Nanobody variants against the repressor KstR2

The target was the HTH-type transcriptional repressor KstR2 from Actinomycetes.

Target sequence: MQVHRQNLYACPVPKLVDHDVRRREIAQAVWAVIAERGIEGVTLRSVAAEAGVSVGRIQHYYASREELVRDSCRELLKAATQRFEAVDDTTPVEKLRRLVLGRIPATPEFAIGTSIWLAYEAKSVDDPVIAELVQRGHAGGVQEAAALLSECGVADASAVALRLMATAEGLAIRVLVGGLEPRGATELLENLIAEVLPG

Starting nanobody, numbered sequentially along the chain: QWQLVESGGGLVQAGGSLRLSCTASGRISISNSMGWYRQTAGNEREWVAFILRSGFKMYADSVKGRFTISRDNAKNTVYLQMNSLKPEDTAVYYCARAQVGPSPFGYKHYWGQGTPVTVSS

Modelled complex:
Amino acid sequence: MQVHRQNLYACPVPKLVDHDVRRREIAQAVWAVIAERGIEGVTLRSVAAEAGVSVGRIQHYYASREELVRDSCRELLKAATQRFEAVDDTTPVEKLRRLVLGRIPATPEFAIGTSIWLAYEAKSVDDPVIAELVQRGHAGGVQEAAALLSECGVADASAVALRLMATAEGLAIRVLVGGLEPRGATELLENLIAEVLPG
Amino acid sequence: QWQLVESGGGLVQAGGSLRLSCTASGRISISNSMGWYRQTAGNEREWVAFILRSGFKMYADSVKGRFTISRDNAKNTVYLQMNSLKPEDTAVYYCARAQVGPSPFGYKHYWGQGTPVTVSS
């Protein structure tokens, strides 16, 4: 039987528990712990407490803290992709703007999400599995931006995409740690986008 | 067995200032993500200000430039300095602990009891 993906917010599965649903529930607990205490606070015990389950329940899915952290990173990348794809943009320019400007944490929700992502980026320095996942996330964003720029008629789309996305990601860090206002970062990116688009 | 306790509300004339405090009581500290919300009768709670432990701050457009959120982790307290108050700032102000919800782009709140603020013209 193929178990379809459940929305973890809204829909308990009355007949079957989907392993993907359970993994997302555990990943959400990991993200909550990261958001509260940083990645250093992630343990089987802290995640179990956050999820409201026993440590044994977590151990059923993950043999170690490292596996728990790594899988939560995979789930974050899936969730981010799903959210980006779920928005109904009407033009390539609108989708490009959302992709680039969306890096700036301009709402409390995005600030929390950005802080979680930054924790994985820091962890990638000493975990090669996390490093590969982070690299895949960066490359995916650049590839999507390049495709959209090509649709907008931009020459050198790959180089321009790297410039846009790297700048947005760098500005996001400056906003998150303070010293740069979200509006200021957004205005810098708007100017950069306007410079690269035709017309 | 813990709760957020707001204080510092009251009656103030337009143009005046108030400083709200929010202290976590019990055996836990304020969280990484803290915020202030406000509510007028018959309306939903409205986000006002948000702060992370890192010092990252955000404000609703209606209060930007007039309100300042800050935190003192050692005192387990979050503050809202409200300057240049207007009658439309009249509300019950709530401190909130924000926590990641079912996805990294959502969160849920754990609320304090609220402190009323009245700004007279």

All structures and effects on binding below are a computational model's predictions, plausible but never measured.

1. The first design replaced I with V at position 30, in the binder's CDR1, and the change was predicted to be tolerated. Both side chains only grazed target E36, so shortening the residue by one carbon probably removed little from the interface. The starting nanobody remained the best design so far.

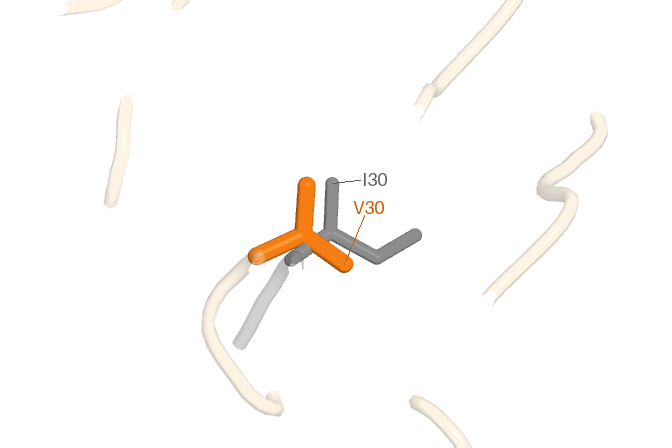
I to V at binder position 30, with the old side chain gray and the new one orange; target residues, blue in the close-ups, are too distant to be drawn here. These views use one predicted model apiece and draw its polar contacts as dashes; a bond that most other predictions lack is treated as absent in the text.

2. Two replacements came together, R to K at position 53 in CDR2 and F to V at position 105 in CDR3, and predicted affinity stayed about the same. Binder R53 had formed a salt bridge with target E36 and a hydrogen bond to its backbone, whereas K53 found no lasting partner. Binder F105 had rested against target A80, R83 and F110, while the smaller V105 only brushed target Q28. The nanobody shifted, losing several other contacts but gaining a salt bridge from its R97 to target E50, which may have offset the losses. Neither replacement was kept.

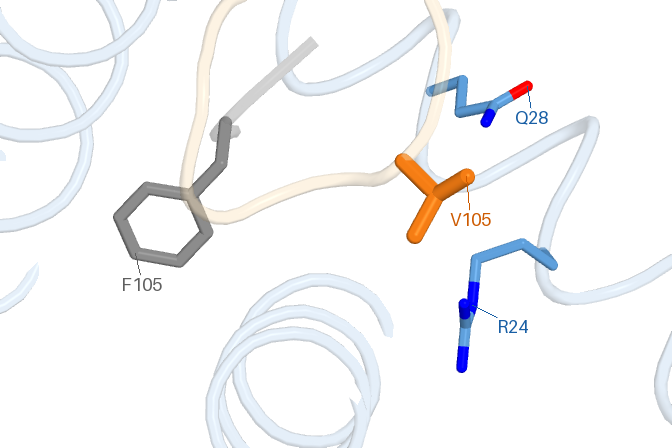
F to V at binder position 105, with the old binder laid onto the new pose and target R24 and Q28 drawn.

3. A design combining F to I at position 50 with S to A at position 54, both in CDR2, scored below the best design so far. The ring of binder F50 had lain against target P108 and I112, while binder S54 had no consistent contact. The variant could not be placed reliably on the target. Loss of the ring was the likelier cause, although the two replacements were not separated, and both were dropped.

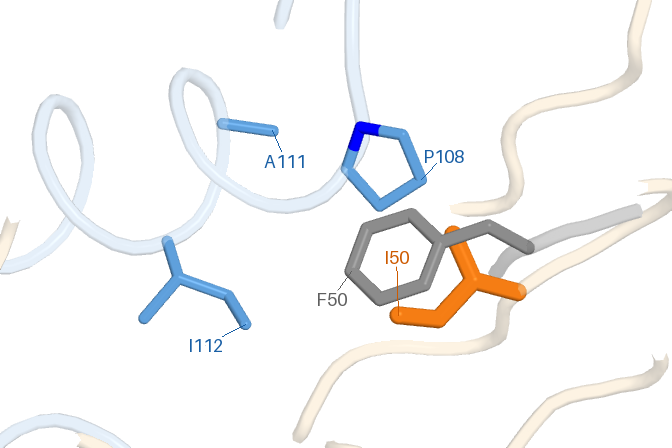
F to I at binder position 50, with target P108, A111 and I112.

4. Changing S to T at position 103, in CDR3, left predicted affinity essentially unchanged. Binder S103 had made glancing contact with target Q28 and W31, and T103 made none that persisted. Neither small hydroxyl side chain seemed to contribute much, and S103 stayed.

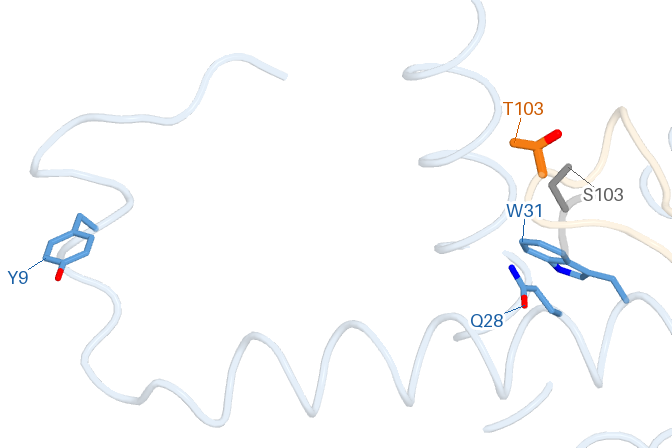
S to T at binder position 103, with target Y9, Q28 and W31.

5. With Y to L at position 107, in CDR3, the nanobody was predicted to bind far more tightly. Binder L107 sat against target P108, E109 and I112, just as Y107 had, and binder N32 lost its packing against target A35. These contacts did not explain so large a gain. Possibly a compact aliphatic side chain fitted the nonpolar proline and isoleucine better than a long ring ending in a hydroxyl. This became the best design so far, and L107 was carried forward.

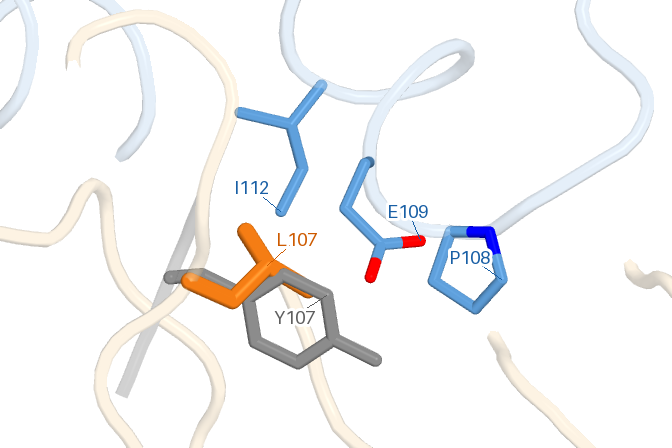
Y to L at binder position 107, with target P108, E109 and I112.

6. The replacement of F with Y at position 105, in CDR3, was predicted to be damaging. In the best design so far, binder F105 lay against target A79, A80 and R83; Y105 kept the latter two and exchanged A79 for target F110. Tyrosine adds only a hydroxyl, which may have been costly to bury without a hydrogen-bond partner. F105 was retained.

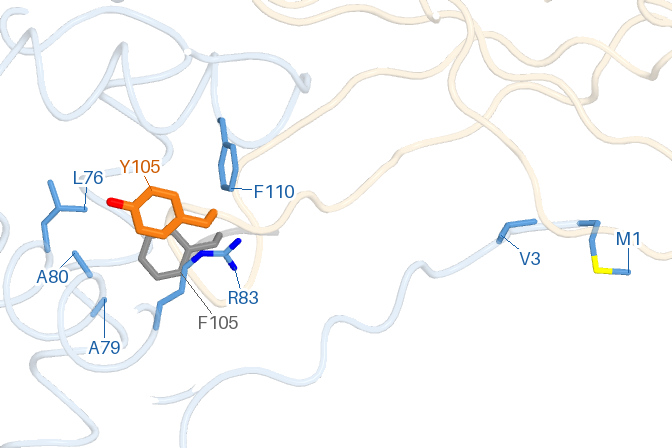
F to Y at binder position 105, with target residues including A79, A80, R83 and F110.

7. A design with F to L at position 56, in CDR2, scored level with the best design so far. Binder F56 had covered target A111, V175 and L176, of which leucine reached only L176. Binder N32 lost its hydrogen bonds to target A35 and E36, and binder R53 lost its salt bridge to E36. New packing may have compensated, since R53 settled against target E36 and R37, and binder M58 against target A111. The replacement was not adopted.

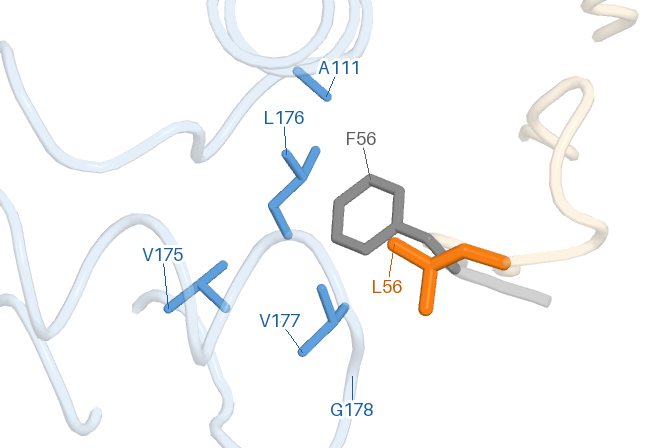
F to L at binder position 56, with target A111 and V175 through G178.

8. Predicted affinity decreased with F to M at position 50, in CDR2. Binder F50 had spanned target P108 and I112, but M50 held only P108. The polar links from binder N32 and R53 were lost as well, though their loss had been tolerated in design 7. This single replacement therefore suggested that a broad, rigid ring filled the site better than a flexible chain, and F50 stayed.

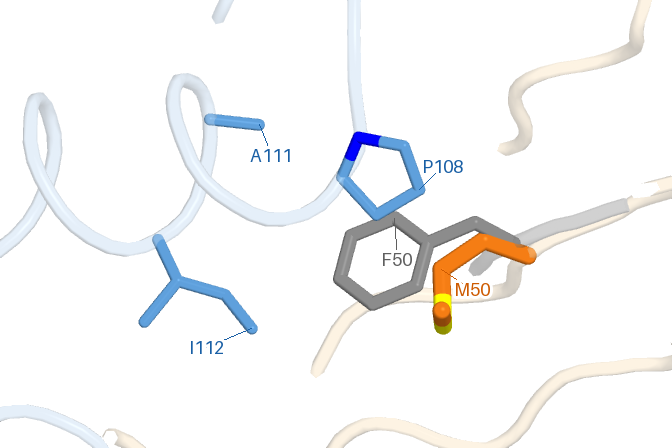
F to M at binder position 50, with target P108, A111 and I112.

9. The next design paired S to N at position 31 in CDR1 with F to G at position 50 in CDR2, and it was predicted to bind far more weakly. Binder S31 had only skimmed target E36, whereas glycine removed the whole side chain that had met target P108 and I112. No dependable arrangement of the complex emerged. An emptied hydrophobic site would fit the other results at position 50, but a contribution from binder N31 could not be excluded. Both replacements were discarded.

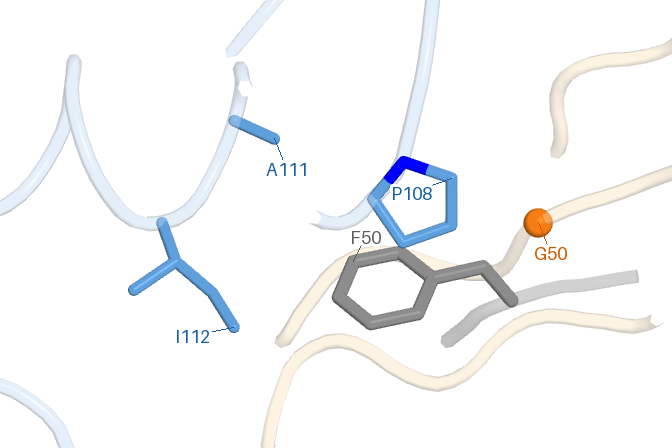
F to G at binder position 50, with target P108, A111 and I112.

10. Changing F to D at position 56, in CDR2, was predicted to be severely damaging. The binder's ring had rested on target A111, V175 and L176, and with aspartate the placement of the nanobody became uncertain. A short, negatively charged side chain would probably have to shed water beside these nonpolar residues and their backbone carbonyls, with little in return. The best design so far was unchanged.

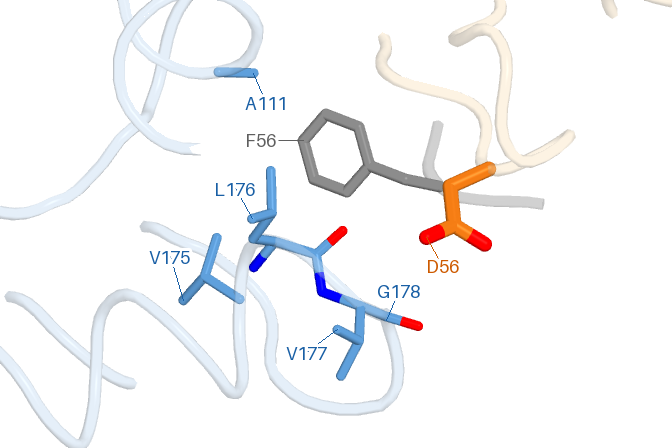
F to D at binder position 56, with target A111 and V175 through G178.

11. With L to D at position 52, also in CDR2, the nanobody scored far below the best design so far. Either residue made only marginal contact with target L176. Binder N32 and R53 again lost their polar links, while binder R97 gained a salt bridge to target E36, so the contacts did not account for the size of the drop. The charge may have been poorly solvated at the interface, or leucine may have supported the loop's shape. Binder L52 was kept.

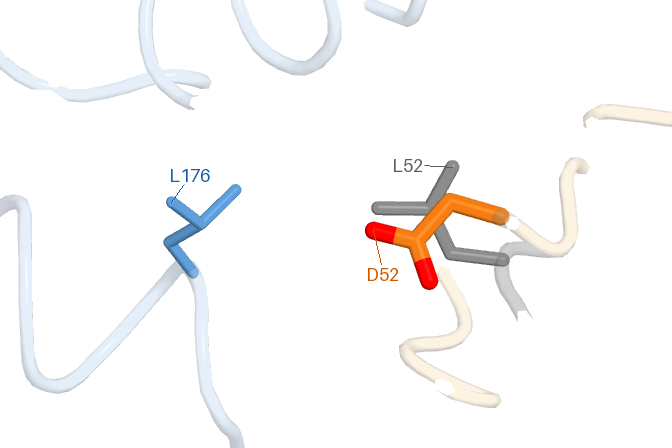
L to D at binder position 52, with target L176.

12. The replacement of F with M at position 56 was predicted to be tolerated. Where binder F56 had pressed against target A111, V175 and L176, M56 only brushed the target stretch from V175 to G178. Binder N32 lost its hydrogen bonds, and binder R53 traded its salt bridge for packing against target E36 and a hydrogen bond to the backbone of target A35. As with leucine, the result implied that this position did not need a ring. The best design so far stood.

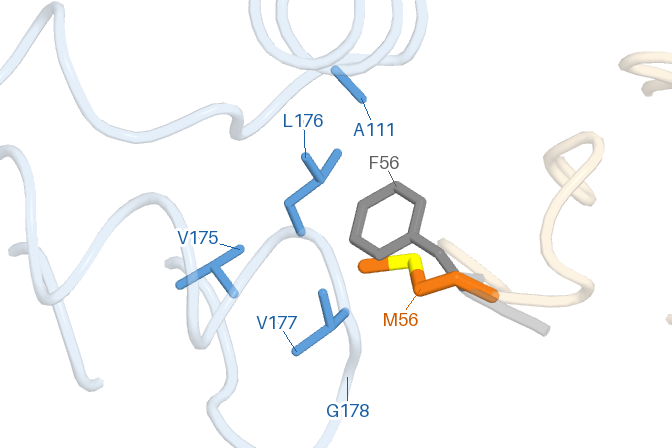
F to M at binder position 56, with target A111 and V175 through G178.

13. A design carrying S to N at position 33 in CDR1 and Q to K at position 99 in CDR3 was predicted to bind better. Binder N33 lay against target I112, as serine had. Binder Q99 had scarcely reached target E50, but K99 formed a salt bridge with it and ran alongside target E36. Binder W47, R53 and F56 gained packing, while the N32 hydrogen bonds and the R53 salt bridge were lost. A positive charge near two glutamates was a plausible source of the gain, although neither replacement was tested alone. Both joined L107 in the new best design so far.

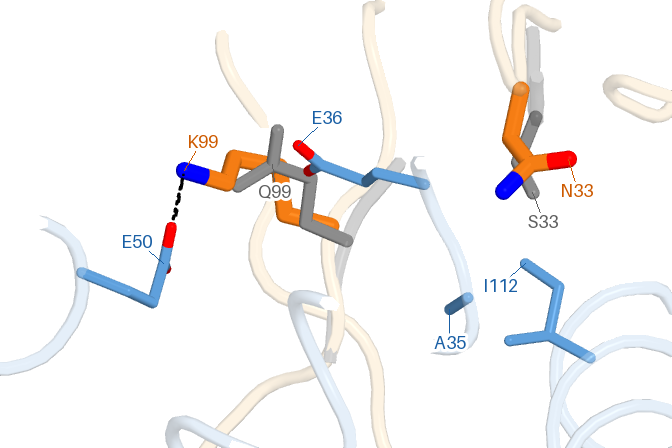
Q to K at binder position 99 and S to N at position 33, with target A35, E36, E50 and I112.

14. Predicted affinity hardly moved with S to Y at position 103, in CDR3. Binder S103 had only grazed target Q28. Y103 reached target R24, W31, A79 and Q82, hydrogen-bonding to Q82 and, through its own backbone, to Q28. However, binder P102 lost its hydrogen bond to Q28, and binder P104 came away from target W31 and L76. The large side chain apparently gained contacts at its neighbours' expense, and it was not carried forward.

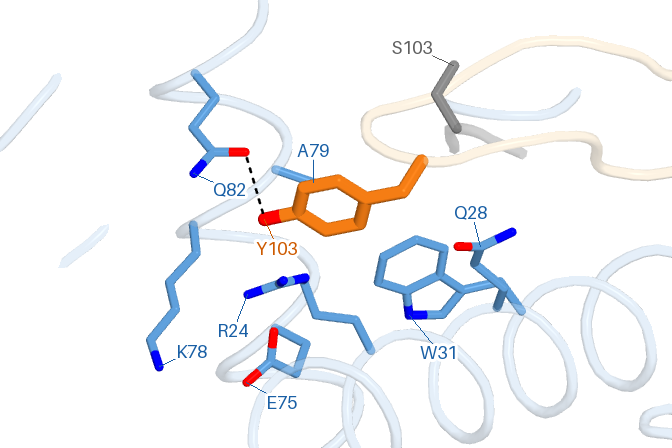
S to Y at binder position 103, with target residues including R24, Q28, W31, A79 and Q82.

15. Changing F to R at position 56, in CDR2, was predicted to be advantageous. In the best design so far, binder F56 lay along target L176, V177 and G178. R56 kept the contact with G178 and donated a hydrogen bond to the backbone of target V175, while binder M58 lost contact with target A106. Target V175 lies near the end of a helix, where free carbonyls tend to favor a positive donor. That would fit the whole series at this position, with neutral side chains tolerated, aspartate strongly disfavored and arginine preferred. R56 was kept.

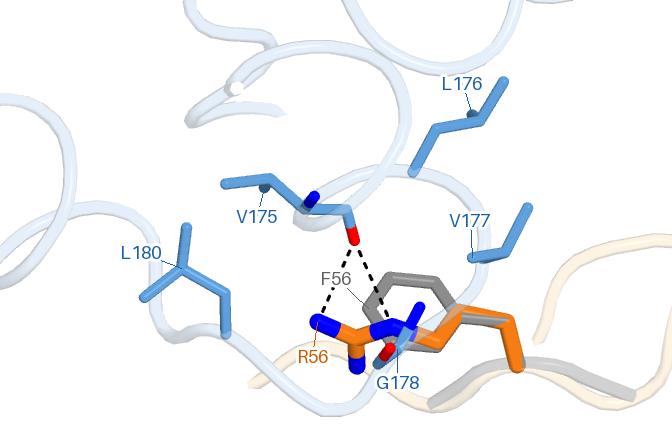
F to R at binder position 56, with target V175 through G178 and L180.

Design 15 was the best overall. It carried S to N at position 33, F to R at position 56, Q to K at position 99 and Y to L at position 107. Its interface was modelled with confidence, and it was predicted to bind far more tightly than the start.

Final nanobody: QWQLVESGGGLVQAGGSLRLSCTASGRISISNNMGWYRQTAGNEREWVAFILRSGRKMYADSVKGRFTISRDNAKNTVYLQMNSLKPEDTAVYYCARAKVGPSPFGLKHYWGQGTPVTVSS

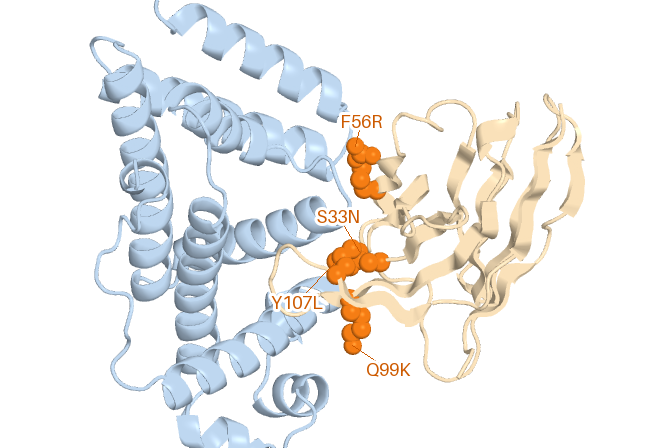
The whole final complex, with the target pale blue, the binder pale orange and the side chains that differ from the start as orange spheres.

The predictions favored a binder that covered target P108 and I112 with well-fitted nonpolar side chains: phenylalanine at position 50 and leucine rather than tyrosine at 107, surrounded by binder N33, W47, L52 and M58. Binder V100, P104 and F105 covered a second, largely nonpolar surface that included target W31, L76, A80 and F110.

Around these patches, the predictions favored long, positively charged side chains. Binder K99, introduced together with N33, paired with target E36 and E50 in the final model, and binder R56 reached the backbone of target V175. Binder R97 and K64 added salt bridges to target E36 and E181, respectively, although neither position was varied.

The changes to avoid, according to the predictions, were giving up the ring at binder position 50, placing aspartate at 52 or 56, and adding a hydroxyl to the ring at 105. Binder positions 30 and 103 tolerated the replacements tried, and extra contacts at 103 brought no predicted gain when neighbouring residues lost theirs.